# Mutating a nanobody against a STAS/SEC14 domain-containing protein

The target was a STAS/SEC14 domain-containing protein from Anaerolineae.

Target sequence: MSHTVIYNSELHIVESKLQGDMTLGEVEEIITKIAEIAKEKDCRFIFTDFRKVSRKLSVLQIYELPDRIKNIFTSFGLTVWFYKRANVAAKDFDDYVFHENVMVNRGHNEKVFTNIDQAVKWLIGK

Starting nanobody, numbered sequentially along the chain: EVQLVESGGGLVQPGGSLRLSCAASGSVTGVLATAWYRQAPGKGRELVAGIESDGITNYADSVKGRFTISRDNAKNTLYLQMNSLRPEDTAVYYCAFLIQPPGTRRPRLYWGQGTLVTVSS

Modelled complex:
């Protein structure tokens, strides 16, 4: 699995992109980089593109993920629900709705889209 | 409400085998995944093996090739066959069912009480 995490200064968002087979360890590494940049840039808007992910986490790994994300943000002194997260998935995905549901049930401000323009509009209002 | 009861733990020598069982009773509609977790003294609870509703299995790297998870849907029973046991497998083993009843939005992870496995000479 490969990934990038950058700060987009033009839009004032933290952008990440994931590619290949997901592992929990790499997902946590990505979240750690996101939290670090979000703190450094005082940025509350997070965008993740996982349209090129070929294999997703298991249902149990997804179920545990909200608490893991919260713990990572807390380790940086951040409160996770103050951060707005937009995720973009391929149009043929079916279990990213479960991912969103699990996150929202635990208080995360996250939404999944299949359209980049809609995701950016939701995230920053443009 | 689902109730889970583990059995089959005990004391075994290194290289030995044990078979854990987990009997589920009560409401078992909406099961998304079933799994075995373990917790060694002074450590957090970790996933050992799981079965998704579509039958796909997953194993922790430390147990691959030695442990086999299986289930009997007719008996609502989950099994863990543990072979080639090592002292580092010593832990309390917990059965877990992830259940989201039809028409609800809140999946929940239900736990048994645990069964102790001790691997020691």
């Amino acid at each position: 699995m490969s990934h990038t995490v950058i700060y987009n200064s033009e839009l004032h968002i933290v952008e990440s992109k994931l590619q290949g087979d997901m592992t929990l360890g790499e997902v946590e590494e990505i979240i750690t980089k996101i939290a670090e940049i979000a703190k450094e840039k005082d940025c509350r808007f997070i965008f993740t593109d996982f349209r090129k992910v070929s294999r997703k986490l298991s249902v149990l790994q997804i179920y545990e993920l909200p608490d893991r994300i919260k713990n990572i943000f807390t380790s940086f002194g951040l409160t996770v629900w103050f951060y707005k997260r937009a995720n973009v998935a391929a149009k043929d995905f079916d279990d990213y709705v479960f991912h969103e549901n699990v996150m929202v049930n635990r208080g995360h401000n996250e939404k999944v889209f299949t359209n980049i323009d809609q995701a950016v509009k939701w995230l920053i209002g443009k | 409400e689902v109730q889970l009861v583990e059995s089959g733990g005990g004391l075994v020598q290194p290289g030995g085998s044990l078979r854990l069982s987990c009997a589920a009773s009560g409401s078992v509609t909406g099961v998304l995944a079933t799994a075995w977790y373990r917790q060694a003294p002074g450590k957090g609870r970790e996933l050992v093996a799981g079965i998704e509703s579509d039958g796909i299995t997953n194993y922790a790297d430390s147990v691959k090739g030695r442990f086999t998870i299986s289930r009997d849907n007719a008996k609502n029973t989950l099994y863990l066959q543990m072979n080639s046991l090592r002292p580092e497998d010593t832990a309390v083993y917990y059965c877990a069912f992830l259940i989201q009843p039809p028409g609800t939005r809140r999946p929940r992870l239900y736990w048994g009480q645990g069964t102790l496995v001790t691997v020691s000479s």

Every structure and outcome described here was computed, and none was measured.

## CDR3 and the surface around target Tyr63

The first candidate combined three CDR3 mutations: Gln100Trp, Arg106Leu and Pro107Phe. In the starting design, the initial baseline, binder Gln100 grazed target Phe98, Arg106 lay against target Asn105 and hydrogen-bonded to its backbone, and Pro107 rested on target Tyr63 and Phe98. By the model, this candidate was far less likely to bind. It could not be placed reliably on the target. Two new aromatic rings may have crowded the loop, but no single mutation could be blamed.

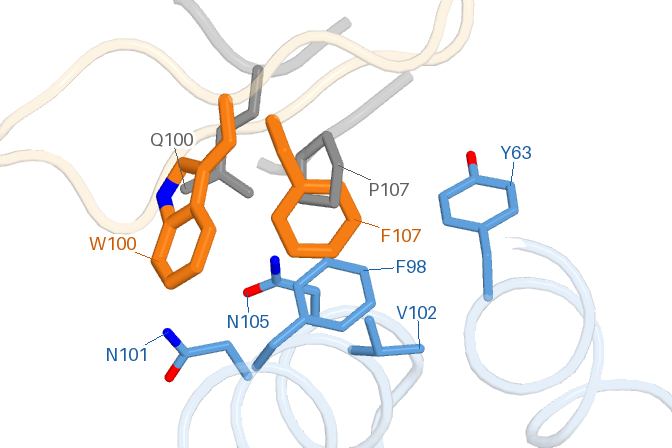
Pro107Phe and Gln100Trp near target Tyr63, Phe98 and Asn105, with old side chains in gray, new ones in orange and target residues in blue. These views use one predicted model apiece and draw its polar contacts as dashes; the text counts only contacts that most of the models share.

Leu98Ile altered a binder CDR3 residue that sat against target Val59, Leu60 and Tyr63. Predicted affinity fell sharply, and no dependable binding geometry emerged. Isoleucine is as hydrophobic as leucine but branches closer to the backbone, so this patch probably demanded a particular shape as well as a nonpolar surface.

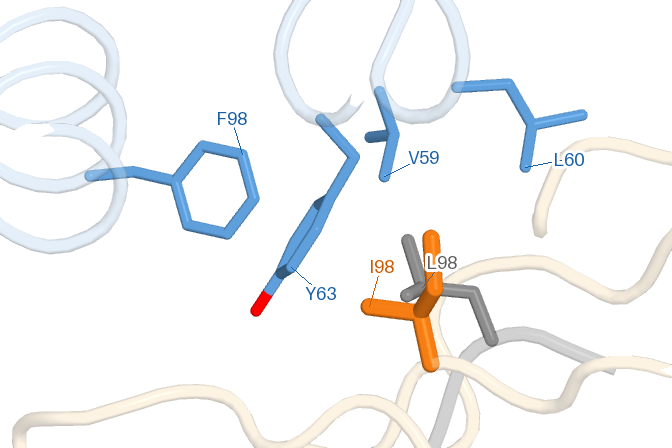
Leu98Ile with target Val59, Leu60, Tyr63 and Phe98.

Arg105Lys changed a CDR3 residue whose backbone formed a hydrogen bond with target Asn105. Predicted affinity was about the same, so the mutation was not kept. Lysine preserved the bond and also leaned on target Asn101. A backbone interaction can survive a side-chain swap, which likely explained the tolerance.

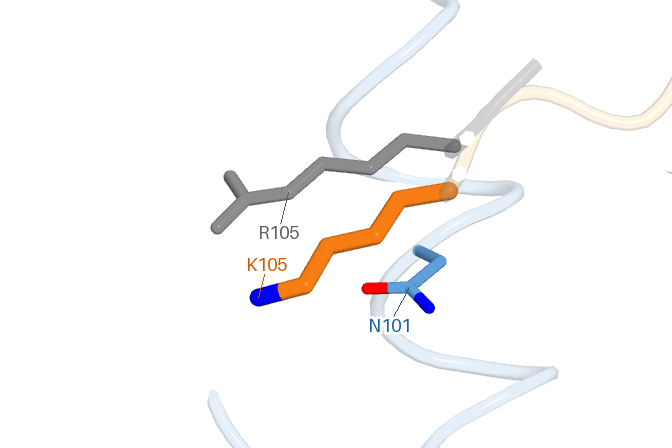
Arg105Lys beside target Asn101.

The next candidate carried Leu98Ser, Arg106Lys and Leu109Asp, all in CDR3. Binder Leu98 had covered target Val59, Leu60 and Tyr63, Arg106 had engaged target Asn105, and Leu109 had packed against Tyr63. The model rated it less likely to bind than the baseline. The nanobody moved to a different pose: Ser98 hydrogen-bonded to target Arg44, Asp109 formed a salt bridge with it, both touched target Phe82, and Lys106 met target Asp42. Making two leucines polar plausibly weakened the original site, although the three effects could not be separated.

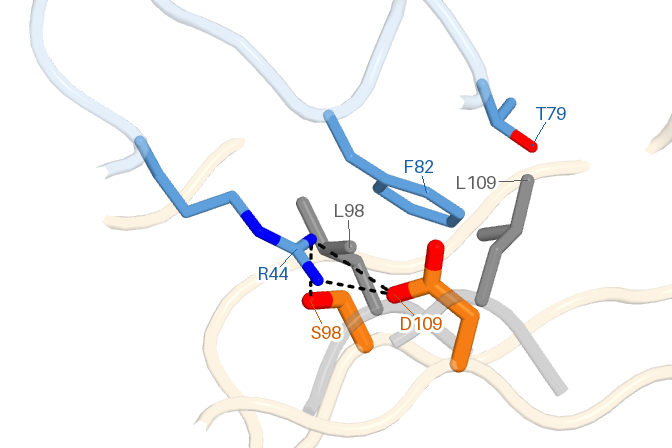
Leu98Ser and Leu109Asp near target Arg44, Thr79 and Phe82, with the old binder laid onto the new pose.

## CDR1, CDR2 and the CDR3 flank

In CDR1, Leu32Met replaced a side chain that rested on target Phe98. Predicted affinity hardly moved, and the starting design remained the baseline. Methionine held on to Phe98 and also reached target Val59. Either flexible hydrophobic residue seemed adequate here, and the extra contact brought no evident benefit.

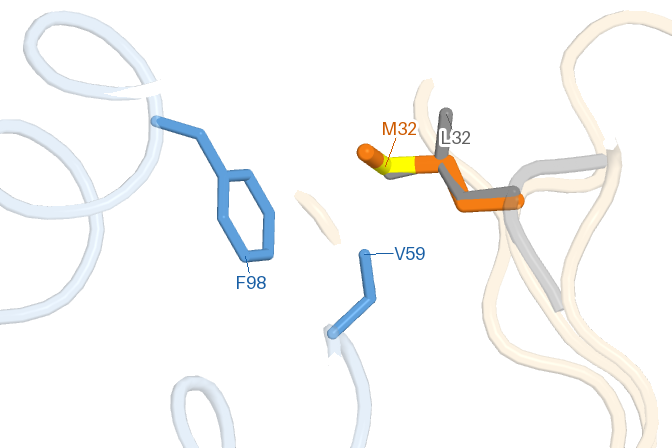
Leu32Met with target Val59 and Phe98.

Thr34Ser removed a methyl group from a CDR1 residue that only brushed target Leu60. The candidate was about as likely to bind as the baseline, by the model, and was set aside. Serine stayed just as marginal to Leu60, suggesting that the methyl group had contributed little.

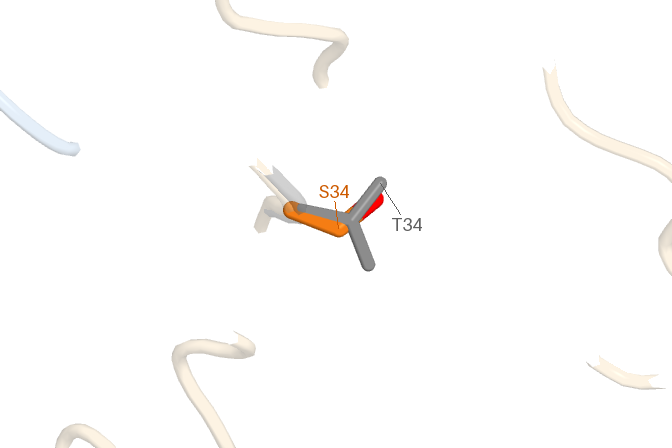
Thr34Ser, with no target residue close enough to be drawn.

Leu109Phe put an aromatic ring in place of the CDR3 leucine that lay against target Tyr63. The result was a much lower predicted affinity, with no trustworthy model of the complex. Aromatic rings can pack well together, but phenylalanine was probably too large or rigid for the space leucine had occupied.

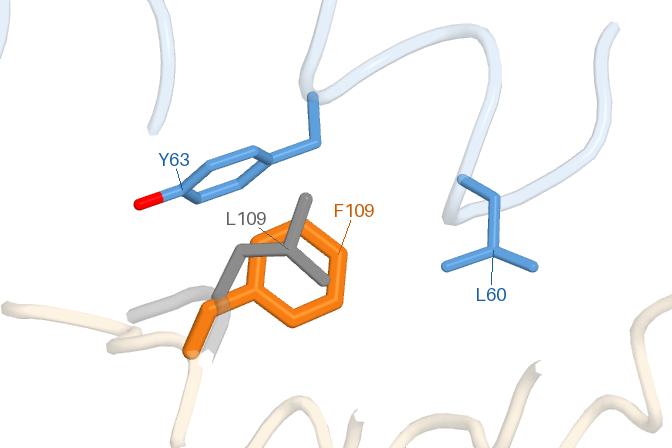
Leu109Phe near target Leu60 and Tyr63.

In CDR2, Asn58Tyr enlarged a binder residue that made only glancing contact with target Ser58. Predicted affinity stayed level, and the mutation was dropped. The tyrosine skimmed target Gln61, while binder Ala35 and framework Leu47 settled against target Leu60. Position 58 appeared peripheral enough to accept a ring without gaining from it.

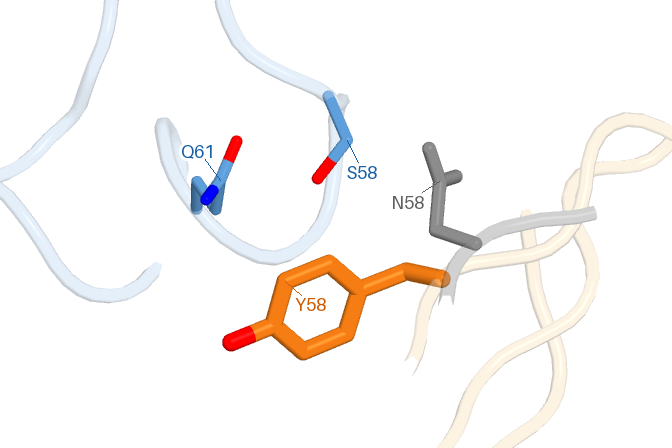
Asn58Tyr with target Ser58 and Gln61.

Thr34Asp, Pro107Val and Leu109Trp were then tried together. Binder Thr34 had been at the fringe of target Leu60, Pro107 had touched target Tyr63 and Phe98, and Leu109 had also met Tyr63. The model judged binding far less likely and offered no convincing pose. The new charge, the loss of proline's rigidity or the bulk of tryptophan could each have contributed.

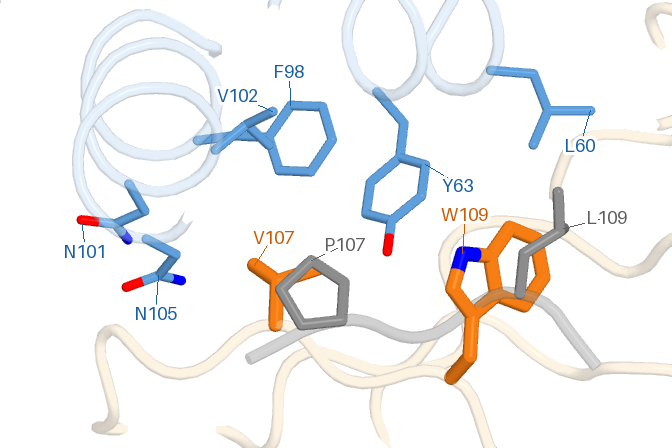
Pro107Val and Leu109Trp near target Leu60, Tyr63, Phe98 and Asn105.

## The residues facing target Leu60 and Tyr63

Ala35Trp introduced the largest side chain at a CDR1 position where alanine had lightly touched target Leu60. Predicted affinity dropped steeply, and the nanobody's placement became uncertain. A light contact need not mean spare room: the alanine may have pointed into a gap too narrow for an indole ring.

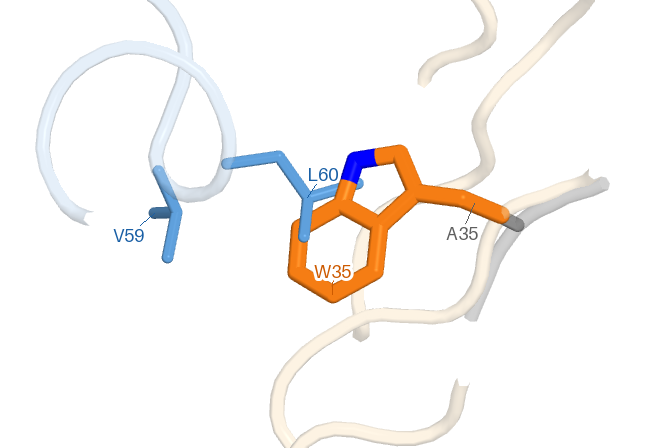
Ala35Trp near target Val59 and Leu60, with the variant laid onto the earlier design's pose.

Leu109Trp was next tested alone, replacing the binder leucine that packed against target Tyr63. This candidate was much less likely to bind, by the model, and yielded no reliable complex. Tryptophan by itself could therefore account for the earlier triple mutant's result. Together with phenylalanine, it suggested that position 109 could not accommodate a large ring.

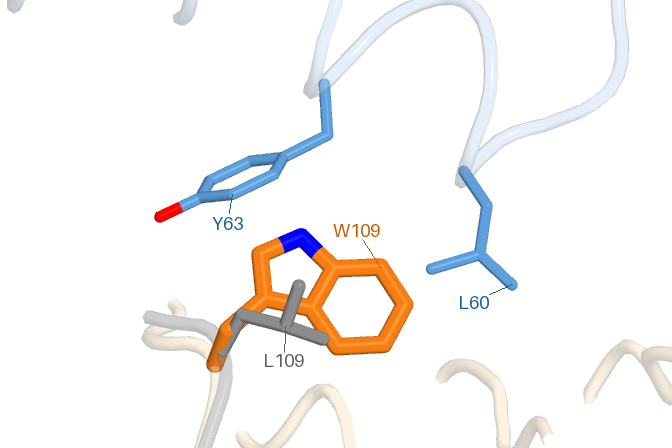
Leu109Trp near target Leu60 and Tyr63, with the variant laid onto the earlier design's pose.

Ala35Gly deleted the binder methyl group that had grazed target Leu60. Predicted affinity was higher, and this candidate became the baseline. Glycine itself still made little contact, but binder Ala33 now reached target Val59 and framework Leu47 packed against Leu60. Removing the methyl may have let the surfaces sit closer, consistent with the result for tryptophan. The Leu47 contact alone was an unlikely explanation, since it had also appeared with Asn58Tyr.

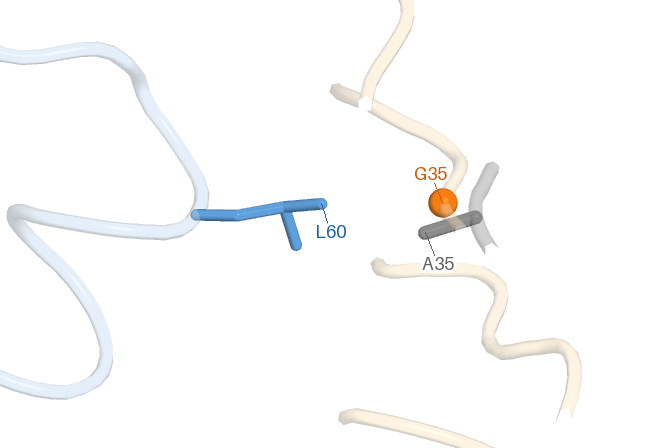
Ala35Gly beside target Leu60.

## CDR3 and the helix bearing target Asn105

On the Gly35 baseline, Arg106Asp reversed the charge of a residue that lay against target Asn105 and hydrogen-bonded to its backbone. Predicted affinity was essentially unchanged, and the mutation was not adopted. Aspartate scarcely reached Asn105, but binder Arg105 gained packing and a hydrogen bond with target Asn101. The neighbor may have compensated, and a positive charge at 106 seemed dispensable.

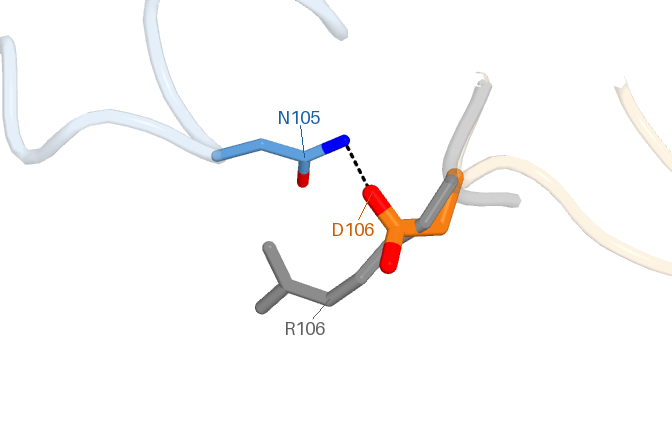
Arg106Asp beside target Asn105.

Another candidate combined Thr34Ser, Arg106Tyr and Pro107Gln. In the baseline, binder Thr34 brushed target Leu60, Arg106 made its packing contact and hydrogen bond with target Asn105, and Pro107 rested on target Tyr63. By the model, the candidate was more likely to bind, and all three mutations entered the baseline.

Ser34 remained marginal, and Tyr106 lay against Asn105 without the hydrogen bond. Gln107 packed against both Tyr63 and target Phe98 while hydrogen-bonding to Asn105. Framework Tyr37 lost its packing against target Glu64. Glutamine's methylene groups and amide tip plausibly suited this partly aromatic, partly polar surface, but this candidate alone could not assign the credit.

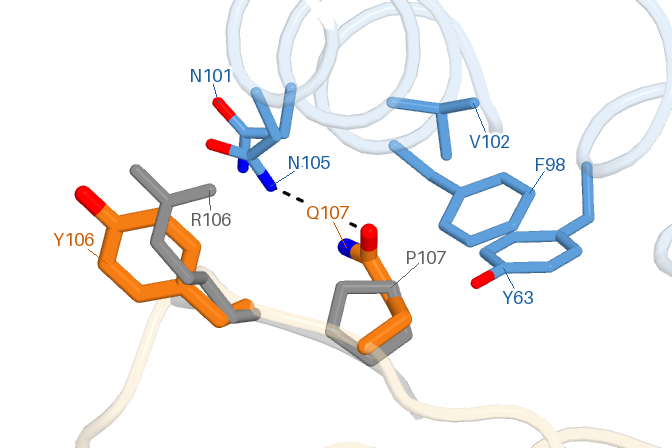
Pro107Gln and Arg106Tyr with target Tyr63, Phe98 and Asn105.

Gln107Pro restored the original residue, removing the glutamine that spanned target Tyr63, Phe98 and Asn105. Predicted affinity was far lower, so glutamine stayed. Proline touched only Tyr63. Binder Leu32 also lost Phe98, and Arg105 lost its backbone hydrogen bond to Asn105, although Tyr37 regained its packing against target Glu64. This single change showed that Gln107 mattered in this background, probably by supporting neighboring contacts as well as making its own. Whether Ser34 or Tyr106 helped remained unknown.

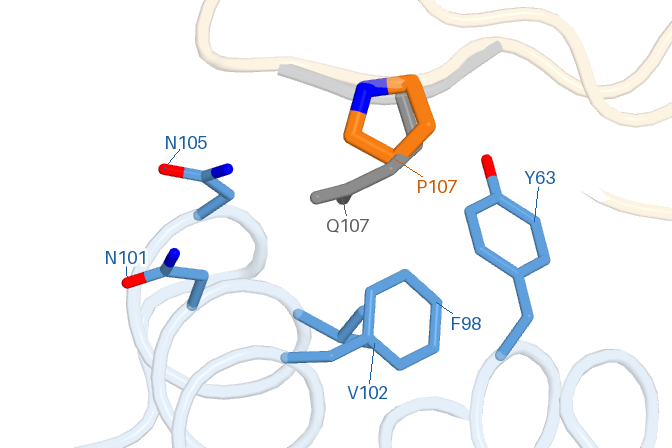
Gln107Pro with target Tyr63, Phe98 and Asn105.

Leu32Gln, Gly35Pro and Arg105Gly were applied together. Binder Leu32 had rested on target Phe98, Gly35 had barely met target Leu60, and Arg105 had hydrogen-bonded to target Asn105 through both backbone and side chain. The model made this candidate far less likely to bind, and it was discarded.

Gln32 still touched Phe98, Pro35 pressed against Leu60, and Gly105 kept only the backbone bond. Binder Gln107 gained target Val102 but lost Tyr63, binder Leu98 lost Leu60, and binder Asn58 lost target Ser58. Refilling the space at 35 may have shifted the interface, but the polar residue at 32 and the missing arginine side chain were also possible causes.

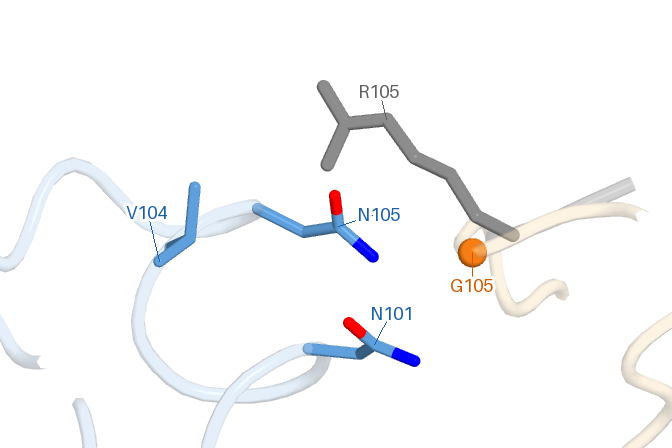
Arg105Gly near target Asn101, Val104 and Asn105.

## What the target asked of a binder

The best design carried Thr34Ser, Ala35Gly, Arg106Tyr and Pro107Gln. Its interface was modelled with confidence, and its predicted affinity was far higher than that of the starting nanobody.

Best design: EVQLVESGGGLVQPGGSLRLSCAASGSVTGVLASGWYRQAPGKGRELVAGIESDGITNYADSVKGRFTISRDNAKNTLYLQMNSLRPEDTAVYYCAFLIQPPGTRYQRLYWGQGTLVTVSS

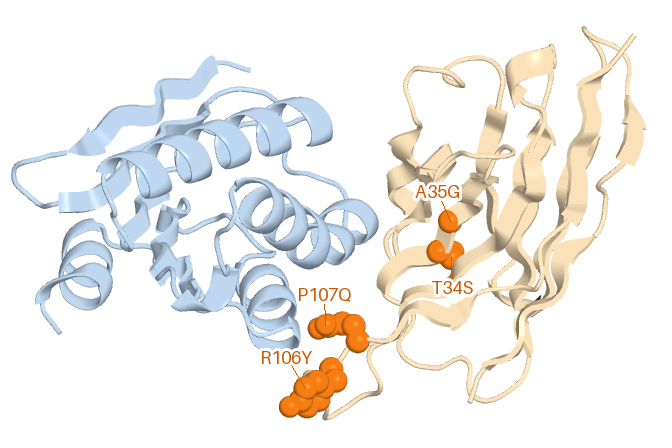
The whole complex, with the target in pale blue, the binder in pale orange and side chains that differ from the start as orange spheres.

The predictions favored close-fitting nonpolar contact with target Val59, Leu60, Tyr63 and Phe98. Binder Leu98 met the last three and Leu109 met Tyr63, and leucine was preferred over the alternatives tried at both positions. Binder position 32 accepted leucine or methionine against Phe98. Near Leu60, glycine was favored at 35, with Ala33 and Leu47 supplying the packing.

Around this patch, the predictions favored glutamine at binder position 107, joining the two aromatic residues to target Asn105. Arg105 also hydrogen-bonded to Asn105, though lysine had served equally well in the starting background. Binder Tyr37 hydrogen-bonded to target Glu64, and Glu52 to the backbone of Val59, but neither was tested by mutation. Binder positions 34, 58 and 106 tolerated some substitution.

The changes to avoid, by these predictions, were tryptophan at 35, isoleucine at 98, large aromatic rings at 109, a return to proline at 107 alongside Ser34 and Tyr106, and probably polar replacements for both central leucines at once.